# A Nanobody on the Helical Face of a Cellvibrio ABM Domain Protein

The target is an ABM domain-containing protein from an unclassified Cellvibrio. The surface covered by the binder, a nanobody, is mostly helical: greasy patches of phenylalanine, leucine, valine and alanine lie among glutamate, glutamine and lysine, with proline-bearing loops at the edges. Such a surface offers a binder both hydrophobic contact and a scattering of polar partners.

Every structure and every effect on binding described here is computed by a prediction model; none has been measured at the bench. Residues are numbered sequentially along each chain as shown, not by an antibody scheme.

Target sequence: MAITRINNFEAKVGSEQKLYEFLQSVISVVKNCPGCIGCQLLRSTENSANLVIVEQWDSIEAHRNAASAIPPEQLKAAYDFFATPPSGSYYTE

Starting nanobody sequence: QVQLVESGGGVVQPGRSLRLSCAASGSISSFLFVGWYRQAPGKQRELVASIFNAVSLTNYADSVKGRFTISRDNSKNTMYLQMNSLKPEDTAVYYCYAFRLVPKKGGTFERLWYWGQGTQVTVSS

The two are predicted to dock like this:
Amino acid sequence: MAITRINNFEAKVGSEQKLYEFLQSVISVVKNCPGCIGCQLLRSTENSANLVIVEQWDSIEAHRNAASAIPPEQLKAAYDFFATPPSGSYYTE
Amino acid sequence: QVQLVESGGGVVQPGRSLRLSCAASGSISSFLFVGWYRQAPGKQRELVASIFNAVSLTNYADSVKGRFTISRDNSKNTMYLQMNSLKPEDTAVYYCYAFRLVPKKGGTFERLWYWGQGTQVTVSS
């Protein structure tokens, strides 16, 4: 049964566009991950600092494998765009 | 397989500059990350600078921010590390690297790291 992952991001003031562009590149990587059915980057119409990636996966394990694939030190500079740590949860229908 | 070859290391006085080059035998834009690590004698290898190729996002160790600049020239399959305001603490063997993920059956990844042979940088009076 397919699993939905919803990831929440909040940009620092002035980093909204940089965060958006970075997350677009993340989408390109995620789409090619094993078990990824699809993913979509969304921007809040009410607050441009808030962004969401909605992903569909074959399983929770498939998402966990993809999420752990990159050593975190390689992405440290991206944390300069975040006002708060990113968060996410799994959902089913 | 890709081969990575560093050049440009040497001995310099504090405050001076060096530019390291890393020539790749294949396309460096095909890797997820490219960059530089360094290792001082008796210490663990540490990340100095990297590029997330998808958006050209650069990442630096705190100890080198503002002094070092990583760049690449995809047409030459070469990346560079410009090292300004060098300090004795920067003395190390510098390694260029490339990293990519290869998907495997069963929903896992093989992590592929490619390393150069290293080039010595010595900063001393």
């Amino acid at each position: 049964m397919a699993i939905t992952r919803i990831n929440n991001f909040e940009a620092k003031v002035g980093s909204e566009q940089k965060l958006y562009e970075f997350l677009q590149s993340v989408i390109s990587v995620v789409k090619n991950c094993p078990g990824c059915i699809g993913c979509q980057l969304l921007r809040s119409t009410e607050n441009s600092a808030n962004l969401v990636i909605v992903e569909q996966w074959d399983s929770i394990e498939a998402h966990r494998n993809a999420a752990s694939a990159i050593p975190p030190e390689q992405l440290k500079a991206a944390y300069d765009f975040f006002a708060t740590p990113p968060s996410g949860s799994y959902y089913t229908e | 397989q890709v081969q990575l070859v560093e050049s440009g290391g040497g001995v310099v006085q504090p405050g001076r500059s060096l530019r390291l080059s890393c020539a790749a035998s294949g396309s460096i834009s095909s890797f997820l990350f490219v960059g530089w690590y360094r290792q001082a004698p008796g210490k663990q290898r540490e990340l100095v600078a990297s590029i997330f190729n998808a958006v050209s996002l650069t990442n630096y160790a705190d100890s080198v921010k503002g002094r070092f600049t990583i760049s690449r020239d995809n047409s030459k399959n070469t990346m560079y590390l410009q090292m300004n305001s060098l300090k004795p603490e920067d003395t190390a063997v510098y390694y260029c690297y490339a990293f990519r993920l290869v998907p495997k059956k069963g929903g896992t990844f093989e992590r592929l790291w490619y390393w150069g042979q290293g080039t010595q940088v010595t900063v001393s009076s």

In the starting model, F33 of the binder's CDR1 lies against the target's I70, Q74 and L75. From CDR2, F52 and L57 cover F22 and its neighbors, while N59 hydrogen-bonds to the backbone of E73 and A77. The long CDR3 reaches P34, N65, A66, S68, A69 and P71. This is the first working design, and each trial below is compared with the working design of its moment.

## Trial 1: F109Y, E110D, R111K

The predicted affinity of the F109Y, E110D, R111K variant for the target is maintained, so the working design stays as it is. All three positions are in CDR3. Y109 keeps the contacts of F109 with the target's C33, P34, N65, A66 and A69. Position 110 has no steady contact before or after. R111 hydrogen-bonds to the backbone of S68 and A69; K111 keeps the bond to S68 and rests against A69. The likely reason for the even result is that each replacement closely resembles the original.

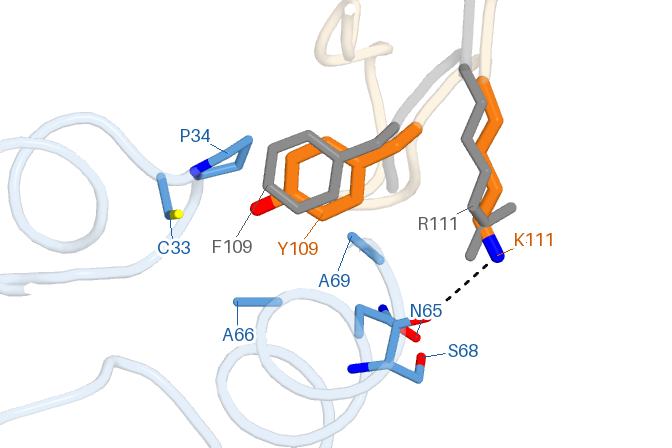
F109Y and R111K beside target residues C33, P34, N65, A66, S68 and A69, with the old side chains in gray, the new in orange and the target in blue. Throughout, dashed lines are the polar contacts of just the one model drawn; only those that persist from model to model count as bonds in the text.

## Trial 2: F33Q

The predicted grip of the F33Q variant on the target loosens greatly, and the mutation is not kept. F33, in CDR1, lies against the target's I70, Q74 and L75. With glutamine there, the model settles on no reliable placement, so the new contacts cannot be read. A plausible reason is that a polar side chain replaces the aromatic ring poorly beside I70 and L75.

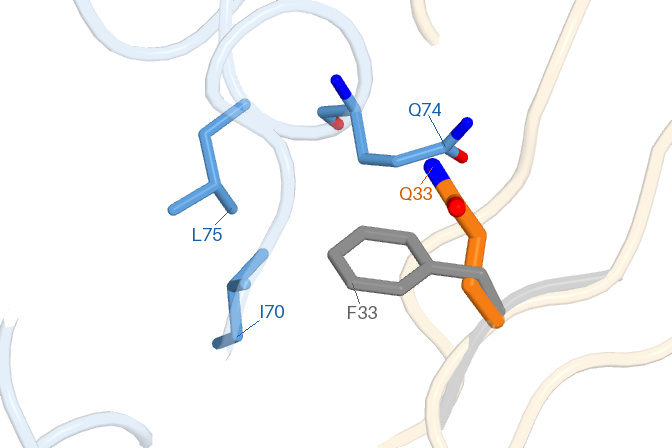
F33Q laid onto the earlier design's pose, near target residues I70, Q74 and L75.

## Trial 3: R111V

The thing to know about R111V is that it is predicted to weaken the interaction with the target severely; the working design is unchanged. R111 hydrogen-bonds to the backbone of the target's S68 and A69. Valine is short and uncharged and cannot make those bonds through its side chain, which may explain the loss. The lysine of trial 1 keeps both length and positive charge. No dependable pose is available for V111.

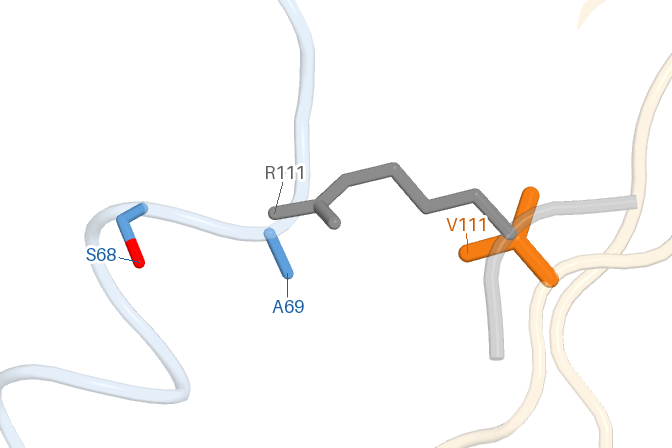
R111V laid onto the earlier design's pose, near target residues S68 and A69.

## Trial 4: F99W

After F99W, the predicted affinity for the target is much lower, and F99 remains. This CDR3 phenylalanine sits against the target's P71, a loop residue that the binder's W113 also touches. Tryptophan is aromatic too, but larger, and the extra bulk may not fit. That is only an inference, since the variant's pose is too uncertain to show where W99 goes.

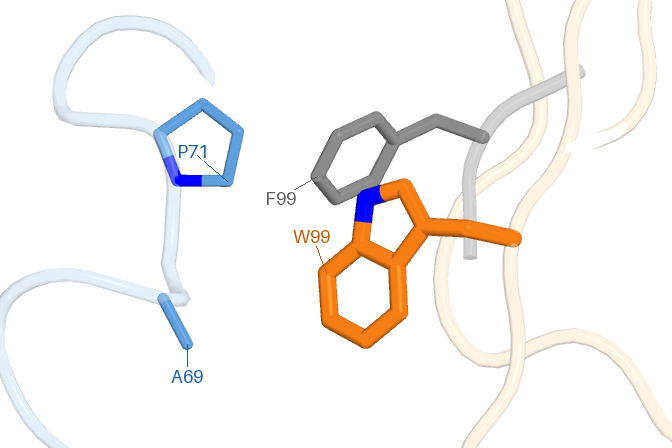
F99W near target residues A69 and P71.

## Trial 5: A54D, F109Y, R111K

On my reading of the prediction, the combination A54D, F109Y, R111K is a gain for binding, and it becomes the new working design. In CDR2, A54 only grazes the target's S25, and D54 has no steady contact. In CDR3, Y109 keeps P34, N65, A66 and A69 but loses C33, while K111 touches A69 without the hydrogen bonds of R111. Elsewhere, L32 gains V29, L47 gains Q74 and F52 gains V26. These added hydrophobic contacts may help, but no variant isolates A54D, so the credit stays with the set.

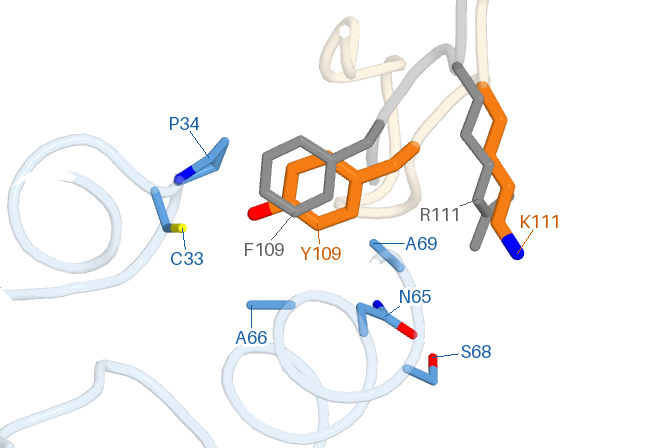
F109Y and R111K, two of the three mutations, near target residues C33, P34, N65, A66, S68 and A69.

## Trial 6: T58V

Seemingly, the T58V variant's predicted affinity for the target is the same as that of the running best, which stays in place. T58, in CDR2, makes only slight contact with the target's A77, and so does V58. The model also drops L47's contact with Q74 and a salt bridge between the binder's D62 and the target's K76. The unchanged result suggests that position 58 matters little here.

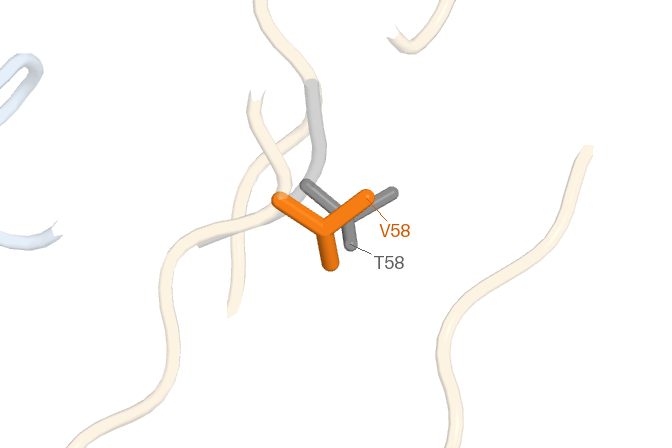
T58V in CDR2, with no target residue close enough to be drawn.

## Trial 7: L57H

The predicted affinity of the L57H variant for the target decreases sharply, and L57 is retained. This CDR2 leucine lies against F22 and F81, two phenylalanines on the target's helices. Histidine is more polar than leucine and probably makes a poorer partner for them. The model offers no trustworthy position for H57.

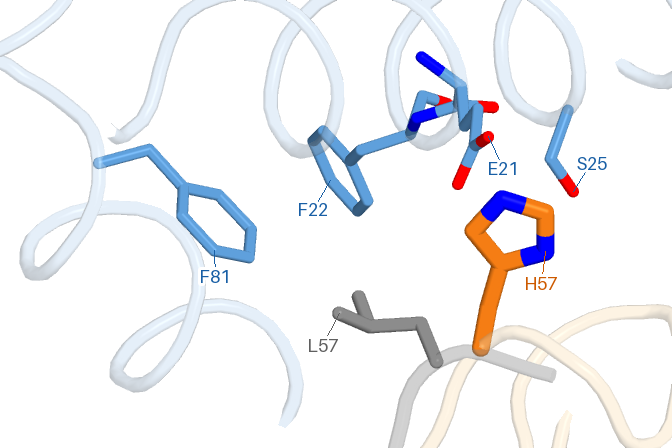
L57H near target residues E21, F22, S25 and F81.

## Trial 8: S50D

The predicted grip of the S50D variant on the target loosens greatly, so the working design carries on unaltered. S50, at the start of CDR2, has only passing contact with the target's Q74. Its role is minor, but its surroundings are not neutral: E73 is next to Q74 in the target. A new negative charge may be unwelcome near that glutamate, although D50 has no well-defined pose to confirm it.

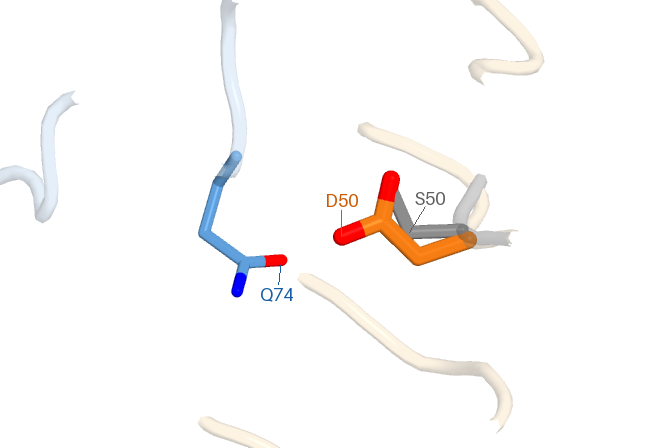
S50D laid onto the earlier design's pose, near target residue Q74.

## Trial 9: F33S

The thing to know about F33S is that it is predicted to weaken the interaction with the target, and it is not adopted. F33 covers I70, Q74 and L75; S33 keeps only a hydrogen bond to Q74. Nearby, N59 picks up contacts with Q74 and F52 reaches I70, while Y37 loses its hydrogen bond to Q74. The likely reason is that one polar contact does not repay the lost aromatic surface.

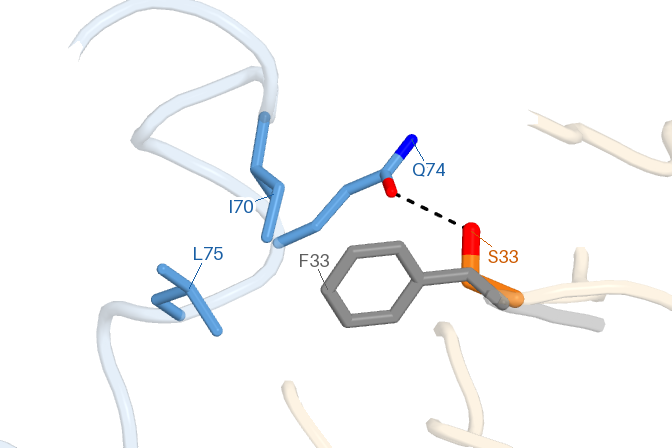
F33S near target residues I70, Q74 and L75.

## Trial 10: F52R, L57A, W113E

After F52R, L57A, W113E, the predicted affinity for the target is much lower, and none of the three is kept. F52 touches F22, S25, V26 and L75 of the target, L57 touches F22 and F81, and W113 sits against P71. All three mutations cut hydrophobic surface, two of them by adding charge, which probably costs binding. The pose is unreliable and the mutations come together, so their shares cannot be separated.

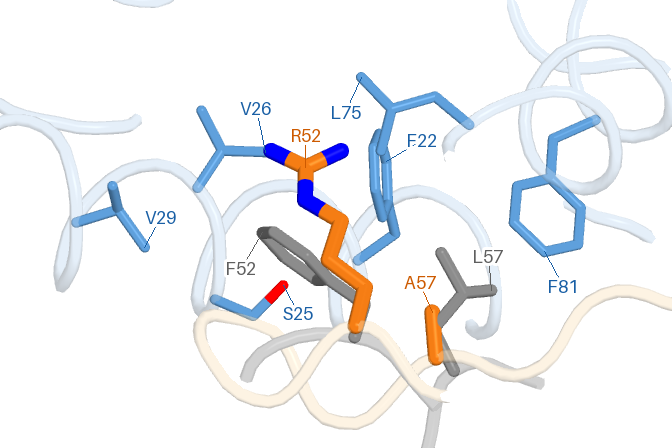
F52R and L57A laid onto the earlier design's pose, near target residues F22, S25, V26, V29, L75 and F81.

## Trial 11: N59R, L101E, Y109F

On my reading of the prediction, N59R, L101E, Y109F is a heavy loss for binding, and the working design stands. N59 hydrogen-bonds to the backbone of the target's E73 and A77, L101 rests against A69, and Y109 covers P34, N65, A66 and A69. Phenylalanine at 109 is the starting residue, so suspicion falls more on the other two, but nothing separates them. The variant's own contacts cannot be trusted.

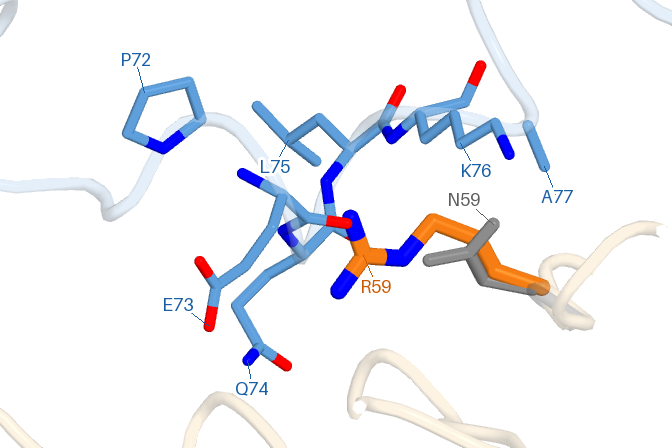
N59R laid onto the earlier design's pose, near target residues P72, E73, Q74, L75, K76 and A77.

## Trial 12: N53S

Seemingly, the N53S variant's predicted affinity for the target is higher than that of the running best, and it becomes the working design. N53, in CDR2, hydrogen-bonds to the target's S28, whereas S53 has no steady contact. L47 also loses Q74, and F52 loses L75. The contacts therefore do not explain the gain.

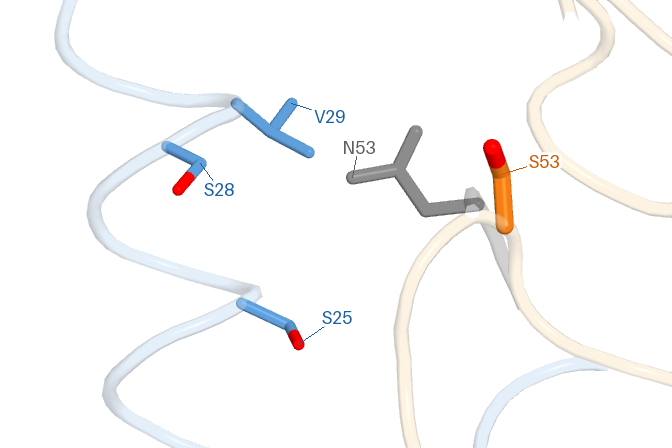
N53S near target residues S25, S28 and V29.

## Trial 13: F33S

Here F33S is tried on the design carrying S53. The predicted affinity of the F33S variant for the target decreases sharply, and F33 stays. As before, the phenylalanine lies against I70, Q74 and L75. This time S33 has no dependable placement, not even the hydrogen bond to Q74 seen in trial 9. Loss of the hydrophobic ring remains the likeliest reason.

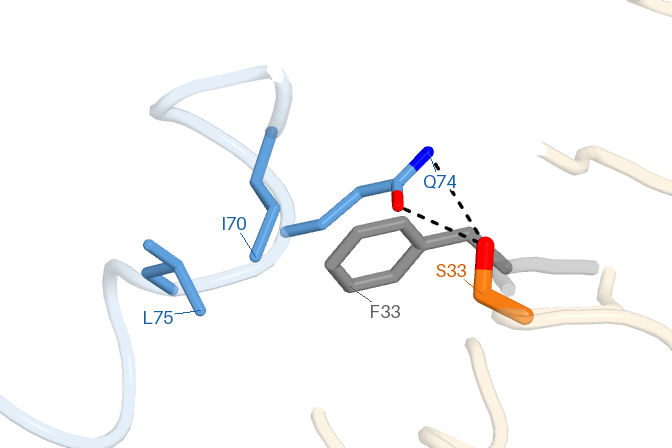
F33S, on the design with S53, near target residues I70, Q74 and L75.

## Trial 14: S56K

The predicted grip of the S56K variant on the target loosens, and the mutation is set aside. S56, in CDR2, lightly touches the target's E21 and F22; K56 keeps only a light touch on E21. Opposite charges might suggest a salt bridge, but the model shows no steady one. F52 regains L75, so the contacts give no clear account of the loss.

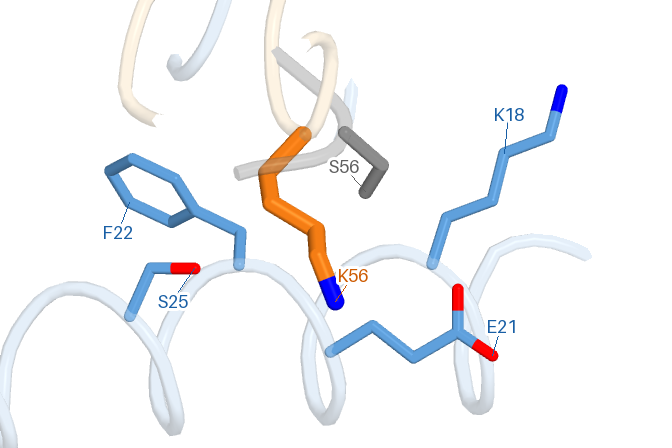
S56K near target residues K18, E21, F22 and S25.

## Trial 15: T108P

The thing to know about T108P is that it is predicted to weaken the interaction with the target severely, and T108 is kept. T108, in CDR3, barely meets the target's N65, while P108 rests more fully against it. However, the neighboring G107 loses its backbone hydrogen bond to N65, and L57 loses L75. Proline restricts the backbone, which may be what disturbs this stretch of the loop.

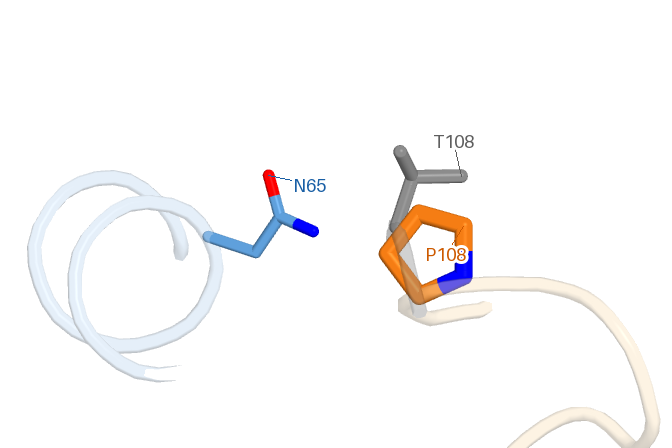
T108P near target residue N65.

## Trial 16: G107Y

After G107Y, the predicted affinity for the target is higher, and the variant becomes the working design. G107, in CDR3, has no side chain and meets the target through a backbone hydrogen bond to N65. Y107 keeps that bond, adds a hydrogen bond to D58, and lies against P34, G35, D58 and A62. L47 and F52 regain Q74 and L75, while L32 loses I70. The new aromatic and polar contacts are the probable source of the gain.

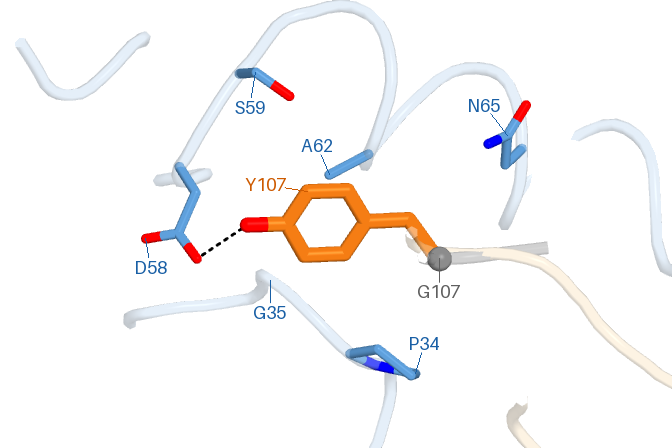
G107Y near target residues P34, G35, D58, S59, A62 and N65.

## Trial 17: Y109V

On my reading of the prediction, Y109V is a heavy loss for binding, and Y109 remains. The tyrosine covers the target's P34, N65, A66 and A69; V109 reaches only P34 and A69. L32 regains I70, but F52 loses L75. Valine is smaller and lacks an aromatic ring, so it probably leaves too little contact here.

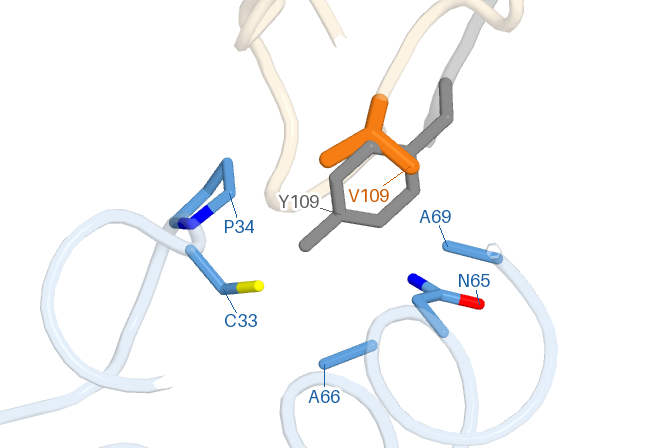
Y109V near target residues C33, P34, N65, A66 and A69.

## The Final Design

The best design is the one from trial 16, which carries N53S, A54D, G107Y, F109Y and R111K relative to the start. It is predicted to bind far better than the starting design, though the model is only moderately confident in the interface.

Final nanobody sequence: QVQLVESGGGVVQPGRSLRLSCAASGSISSFLFVGWYRQAPGKQRELVASIFSDVSLTNYADSVKGRFTISRDNSKNTMYLQMNSLKPEDTAVYYCYAFRLVPKKGYTYEKLWYWGQGTQVTVSS

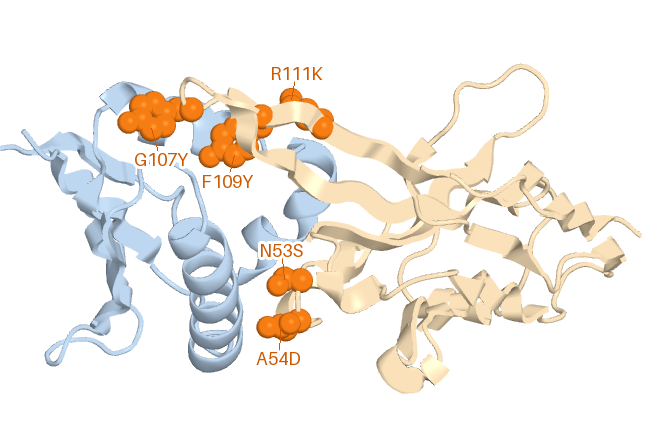
The whole final complex, with the target in pale blue, the binder in pale orange and the side chains that differ from the start as orange spheres.

## What This Target Wants from a Binder

The predictions favor a hydrophobic core with polar contacts around it. At position 33 they favor phenylalanine, facing I70, Q74 and L75, over glutamine or serine. At 57 they favor leucine against the target's F22 and F81 over histidine. F52 and W113 also supply hydrophobic contact, but they were changed only together with L57, so their separate worth is unproven.

In CDR3, position 109 suits an aromatic residue: phenylalanine and tyrosine both serve, and valine does not. Tyrosine at 107 fills space near P34 and A62 and hydrogen-bonds to D58. Position 111 appears to want a long, positively charged side chain near S68 and A69, though lysine was tested only in combinations. At 99, phenylalanine is favored over the larger tryptophan.

The predictions advise against an acidic residue at 50, proline at 108 and lysine at 56. N59 and L101 are best left alone, with the caution that their mutations were never separated. The benefit of serine at 53 has no visible cause in the contacts, and that of aspartate at 54 is not isolated, so neither supports a general rule.